Client: The site has a tyrosine on a target helix, with a lysine one turn along. What protein is this?

Consultant: A bacterial CoA-binding domain-containing protein, paired with a 78-residue minibinder. Every structure and effect here comes from computation, not measurement.

Client: The target sequence: MLSEETIYSFLNARSLAVFGVSRDPEKYGYKVYKTLKEKWLRVFAINPRADEVDGDPVYPNLHALPETPEAIVTVVPPEVTKQVVTDVLAAGIRKIWMQPGSEHEEAVRQAQESGATVVHGGPCIMVVAKTHLR

The starting binder: MTLNELFDEAEAVQVQILRTKDKAERRRLLEELKGLERQYVALAKEIAESGEDPNLAPENNPQIAFMRGQIRYMEAMQ

Structure prediction before any mutation:
């Protein structure tokens, strides 16, 4: 369902925030964060229950970030994604990537109705970034 | 192979699938990915059953859910 144009629009974002970053290097959220840090200059980690990952700051929520990111990635359970999307749209962010396992159908609809670019339905940002961004 | 090594190898195979245009090679790589998922699940289940890390059980393991989702996505692309 997703077009290459949708994916490339997201990949062109200058800054990202990742919701669901873990300090545990074997966890999905950690792997997503570290992969994105290798590909983007500005990647913020968000997790309400952690304060750092590999010496990088972890912020408790979107509003604690030092700047508003252009795009966000969710690696949280679908129910959490629903609230994250509400907050993200309220902050004016219109580029949203929901990792496999993090998607919420209502959240997708809500974001799309607000005019957001939404990547959902299977693409993994780790794999896509390594394939497309070298 | 450890769980981490299996997960990382599965990611590498996914990248190869997206980069490969030959249909037969993509099918072979997809079967390799499915094999890695089965190995991951079997090892995670063994570790969970030993009591070392009960959160690795397949019903509670987000990494297994991710791998299965990726397999479904890659299959749909064929």
């Amino acid at each position: 369902m997703l077009s290459e144009e949708t994916i490339y629009s997201f990949l062109n974002a200058r800054s990202l925030a990742v919701f669901g970053v873990s300090r545990d290097p074997e966890k999905y959220g950690y792997k997503v964060y570290k992969t994105l840090k290798e590909k983007w200059l500005r990647v913020f980690a968000i997790n309400p229950r952690a304060d750092e990952v590999d010496g990088d700051p972890v912020y408790p929520n979107l509003h604690a970030l030092p700047e508003t990111p252009e795009a966000i990635v969710t690696v949280v359970p679908p129910e959490v994604t629903k609230q994250v999307v509400t907050d993200v749209l309220a902050a004016g962010i219109r580029k949203i990537w929901m990792q496999p396992g993090s998607e919420h159908e209502e959240a997708v609809r809500q974001a799309q109705e607000s005019g957001a670019t939404v990547v959902h339905g299977g693409p993994c940002i780790m794999v896509v970034a390594k394939t497309h961004l070298r | 192979m450890t769980l981490n090594e299996l997960f990382d190898e599965a990611e590498a195979v996914q990248v190869q699938i997206l980069r490969t245009k030959d249909k037969a090679e993509r099918r072979r790589l997809l079967e390799e990915l499915k094999g890695l998922e089965r190995q991951y699940v079997a090892l995670a289940k063994e570790i969970a059953e030993s009591g070392e890390d009960p959160n690795l059980a397949p019903e509670n393991n987000p990494q297994i859910a991710f791998m299965r989702g990726q397999i479904r996505y890659m299959e749909a692309m064929q």

How do they meet?

Consultant: That tyrosine, the target's Y28, sits against F66 of binder helix 3. Binder helix 1 runs past the target's K31, V127 and K130.

Client: Does the binder attach better with L to F at position 18, R to Q at 19 and Y to I at 73?

Consultant: No, far less well, by prediction. Binder L18 packs against target V127 and T131, R19 hydrogen-bonds to the target's K130 backbone, and Y73 covers target G122 and P123. The variant has no reliable pose, so the cause is unclear.

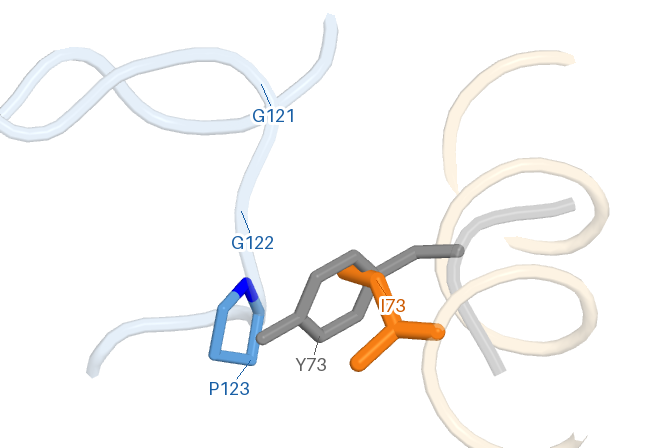
Y to I at position 73 near target G122 and P123, with the old side chain gray, the new orange and target residues blue. Here and below, any dashes link polar atoms that lie close in one sampled model; a bond that most other predictions lack is treated as absent in the text.

Client: Before I order V to F at position 15, F to L at 66 and Q to N at 70, do they hurt binding?

Consultant: Yes, predicted binding suffers badly, with no dependable pose. Originally, binder V15 meets target V127, F66 meets target Y28, P100 and C124, and Q70 hardly reaches the target. Crowding at 15 or losing the ring at 66 could be responsible.

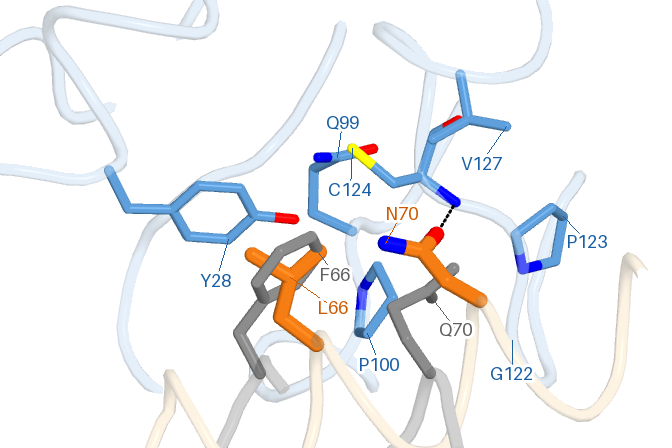
F to L at position 66 and Q to N at 70, near target Y28, P100 and C124.

Client: Would E to W at position 11, Q to V at 14 and Q to S at 70 hurt its grip?

Consultant: Yes, they should weaken it greatly. The binder gives up E11's salt bridge to target K130 and shortens Q14, which rests on target V127. No convincing pose emerges, and the starting design stays.

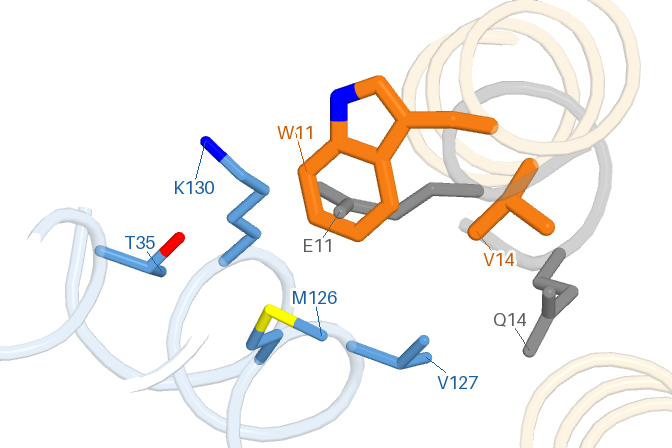
E to W at position 11 and Q to V at 14, near target V127 and K130.

Client: Do P to S at position 58, E to D at 59 and Q to F at 70 help or hurt?

Consultant: They help greatly in the prediction, giving the best design so far. Binder loop positions 58 and 59 make no lasting contact either way, and F70, like Q70, only grazes the target. Elsewhere, binder F7 gains target M126, A65 gains target P100, and F66 trades P100 for target V127. The helices may sit better, but no single replacement can be credited.

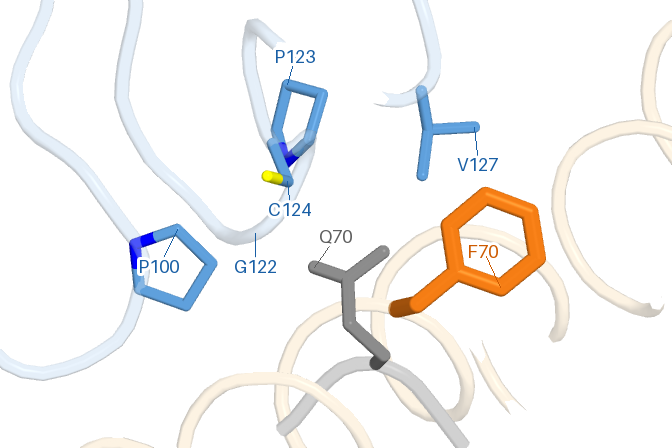
Q to F at position 70, near target G122, P123 and V127.

Client: Building on that, does it hold more tightly with D to Q at position 8, E to P at 11 and Y to V at 73?

Consultant: Seemingly not; its predicted grip loosens sharply, leaving no credible pose. Binder D8 and E11 can no longer form salt bridges to target K31 and K130, proline may disrupt helix 1, and valine lacks Y73's reach toward target L2.

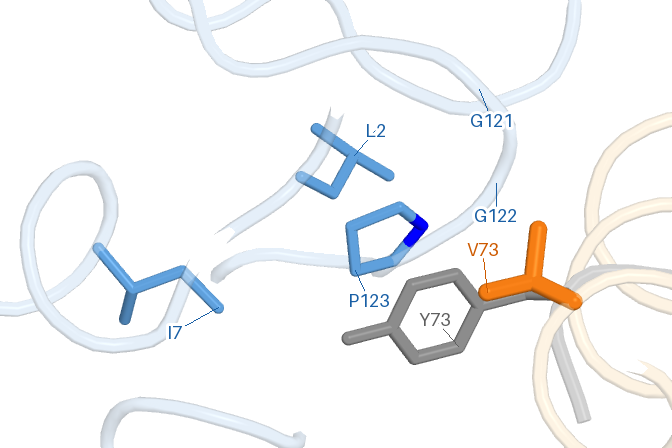
Y to V at position 73, overlaid on the earlier pose, near target L2, G122 and P123.

Client: Sort D to M at position 8, Q to M at 14 and L to I at 18: stronger, weaker or no change?

Consultant: Much weaker, as modelled. Binder Q14 and L18 lie against target V127, where hydrophobic replacements seem reasonable, but D8's charge pairing with target K31 goes too. Without a trustworthy pose, these effects can't be separated.

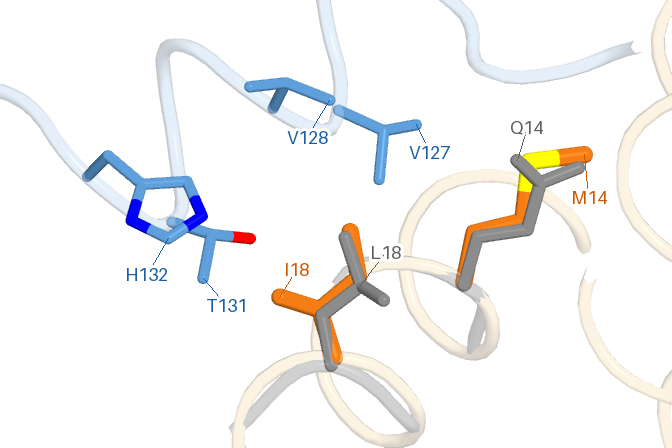
L to I at position 18 and Q to M at 14, overlaid on the earlier pose, near target V127 and T131.

Client: Does it attach better after A to D at position 12 and A to H at 65?

Consultant: Yes, it is predicted to attach better, and both carry forward. Binder A65 touches only target P100, while H65 also reaches G101, perhaps because a flat ring suits that loop. Position 12 makes no steady contact either way, though it may contribute.

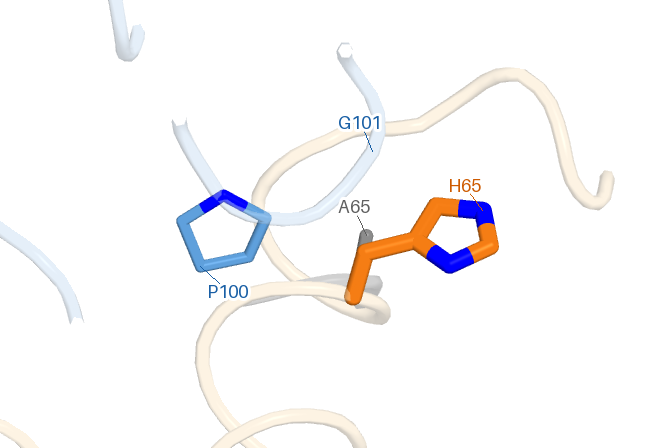
A to H at position 65, near target P100 and G101.

Client: Before ordering, do P to Q at position 62 and F to I at 66 hurt?

Consultant: Yes, computed binding suffers heavily. Both binder positions still touch target Y28, but I66 meets target P100 in place of V127. Binder F7 and D8 also lose target K31, suggesting the interface shifts.

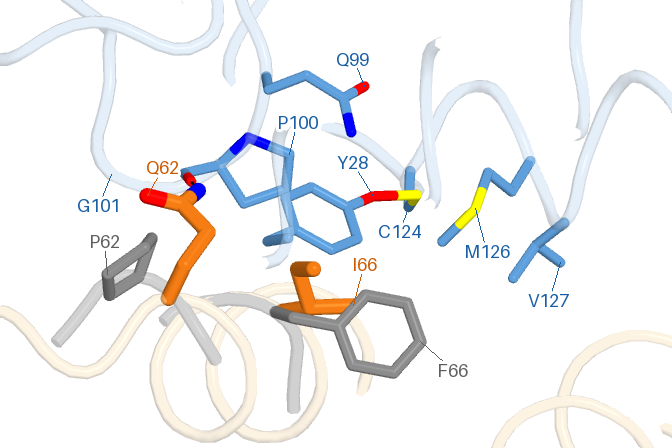
F to I at position 66 and P to Q at 62, near target Y28, P100 and V127.

Client: Would E to A at position 11, Q to K at 14 and H to Y at 65 hurt its grip?

Consultant: Yes, a severe weakening is expected, and the pose is uncertain. The binder loses its acid beside target K130 and adds a potentially repulsive lysine near target V127. Whether tyrosine could cover target P100 and G101 as histidine does remains open.

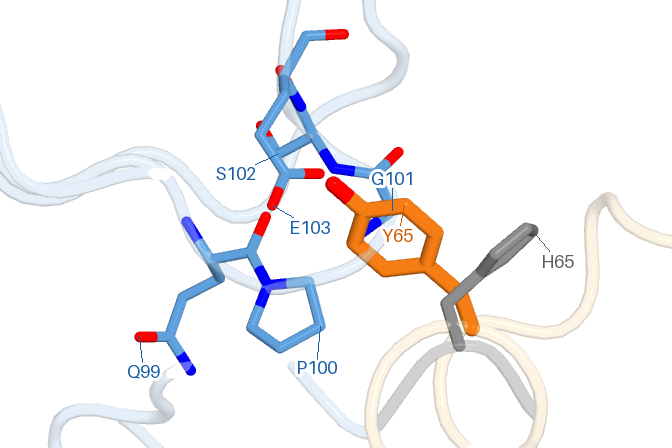
H to Y at position 65, overlaid on the earlier pose, near target P100 and G101.

Client: Do F to W at position 7, L to M at 18 and F to N at 70 help or hurt?

Consultant: They hurt considerably in the prediction. Binder W7 keeps target Y28 and K31 but loses M126, so the larger ring may fit poorly. Binder M18 adds target V128 and N70 meets target P100, yet H65 loses P100 and F66 loses target C124.

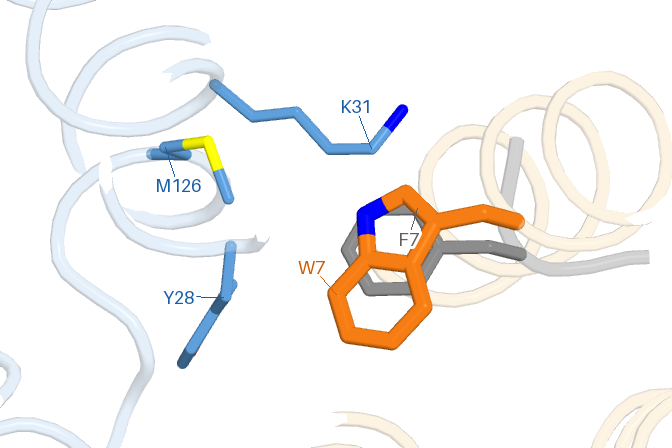
F to W at position 7, near target Y28, K31 and M126.

Client: Does it hold more tightly with F to L at position 7, P to A at 62 and Y to V at 73?

Consultant: Seemingly not; the modelled grip is far looser, with no settled pose. All three binder side chains shrink, plausibly thinning the packing of F7 and P62 on target Y28, and of Y73 on target M1, L2 and P123.

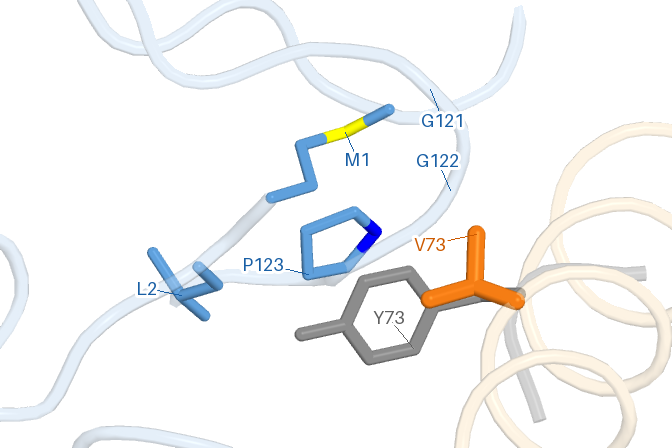
Y to V at position 73, overlaid on the earlier pose, near target M1, L2 and P123.

Client: Stronger, weaker or no change: L to D at position 33, G to S at 69 and M to R at 77?

Consultant: Stronger by prediction, making this the best design so far. Binder G69 only brushes target G121 and G122, whereas S69 packs against target P100, perhaps filling a small gap. Binder F70 gains target P123, and Y73 gains target G122. Positions 33 and 77 make no lasting contact before or after, but this round doesn't isolate the serine.

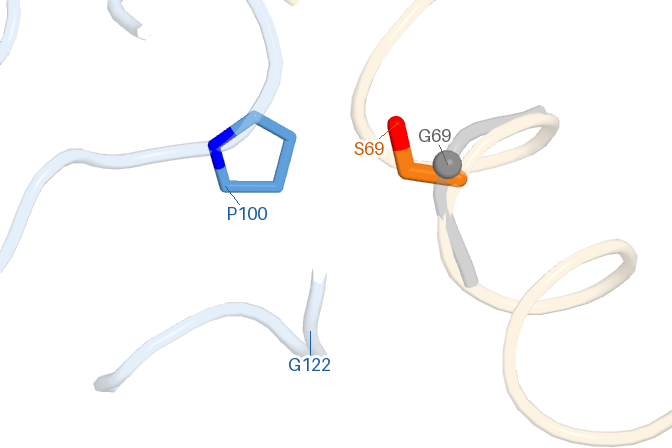
G to S at position 69, near target P100 and G122.

Client: Does it attach better after F to H at position 7 and F to L at 66?

Consultant: No, it is expected to attach far less well. Binder H7 keeps only target Y28, losing K31 and M126, while L66 trades target V127 for P100. The salt bridge from binder D8 also goes. Both sites seem to prefer a large nonpolar ring.

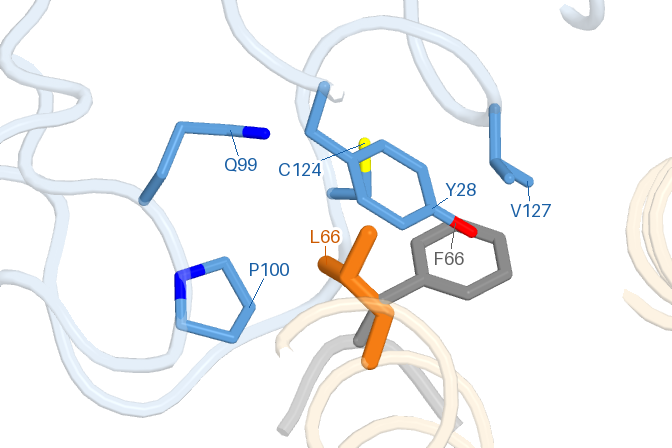
F to L at position 66, near target Y28, P100 and V127.

Client: Before I order F to G at position 7, E to M at 11 and Q to R at 63, do they hurt?

Consultant: Yes, predicted binding suffers. Binder G7 loses all of phenylalanine's packing. Binder M11 touches target M126 and K130 but forms no salt bridge. Binder R63 swaps a hydrogen bond to the target's E26 backbone for one to Y28, and brings positive charge near target K31. The new contacts apparently don't repay the losses.

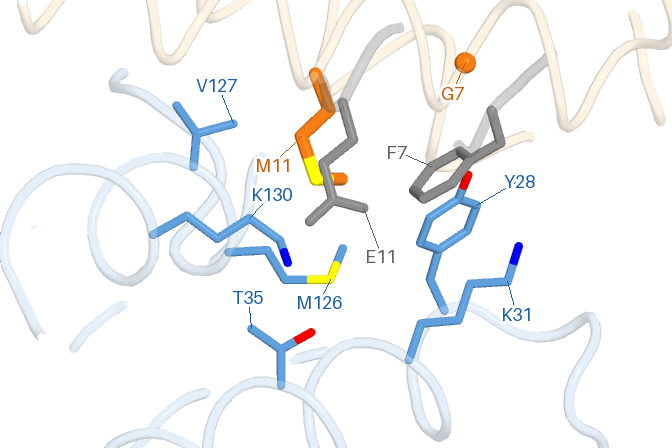
E to M at position 11 and F to G at 7, near target Y28, K31, M126 and K130.

Client: Would V to Q at position 15, R to E at 19 and Y to Q at 73 hurt its grip?

Consultant: Yes, they should weaken it drastically, and no firm pose appears. Polar glutamines may suit target V127 and P123 less than binder V15 and Y73 do, and glutamate cannot donate R19's hydrogen bond to the target's K130 backbone.

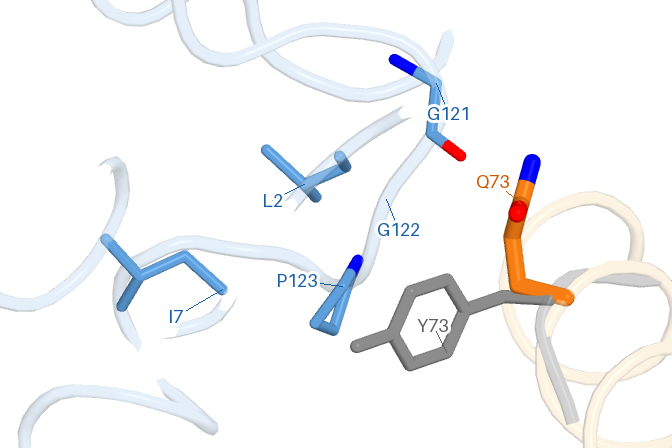
Y to Q at position 73, overlaid on the earlier pose, near target L2, G122 and P123.

Client: Do D to E at position 8, E to Q at 11 and L to A at 18 help or hurt?

Consultant: They hurt badly, as computed, and the pose is unresolved. Binder E8 keeps a charge for target K31, but Q11 has none for target K130, and A18 probably falls short of target V127 and T131.

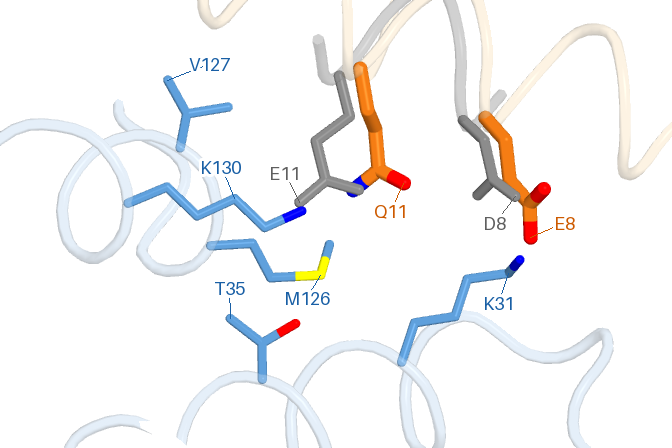
E to Q at position 11 and D to E at 8, near target K31 and K130.

Client: Does it hold more tightly with N to S at position 4, E to R at 11 and V to Y at 15?

Consultant: Seemingly not; its predicted grip loosens greatly, without a reliable pose. Binder S4 may miss N4's hydrogen bond to target K31, R11 could repel target K130, and Y15 may crowd target V127.

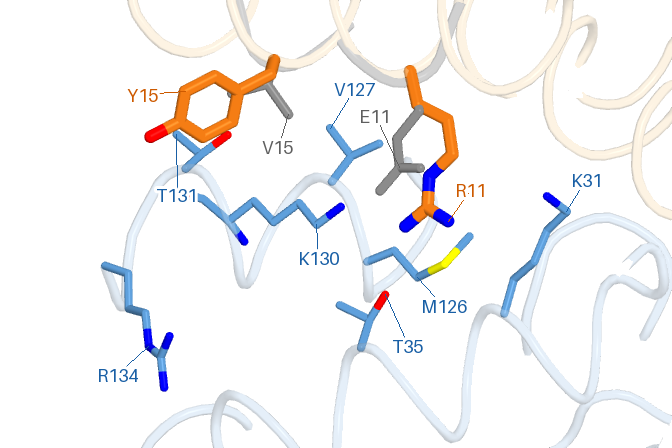
E to R at position 11 and V to Y at 15, overlaid on the earlier pose, near target V127 and K130.

Client: Which design is best overall?

Consultant: The one combining the replacements at 58, 59 and 70, at 12 and 65, and at 33, 69 and 77. Its interface is confidently modelled, and its predicted binding is far better than the start's.

Its sequence: MTLNELFDEAEDVQVQILRTKDKAERRRLLEEDKGLERQYVALAKEIAESGEDPNLASDNNPQIHFMRSFIRYMEARQ

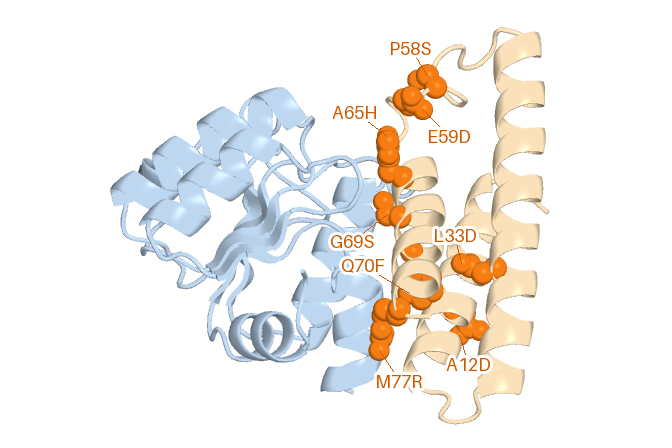
The final complex, with the target pale blue, the binder pale orange and side chains differing from the start as orange spheres.

Client: What does this target want from a binder?

Consultant: The predictions favor phenylalanines at binder positions 7 and 66 around target Y28, and acids at 8 and 11 for target K31 and K130. They favor keeping binder Q14, V15 and L18 against target V127, with N4, R19 and Q63 supplying hydrogen bonds. On binder helix 3, they favor histidine at 65 and little serine at 69 by target P100, with rings at 70 and 73 over target P123.

They disfavor removing those acids, placing positive charge near the target's lysines, or exchanging the rings at binder positions 7, 66 and 73. Since replacements always come in groups, each individual preference is an inference.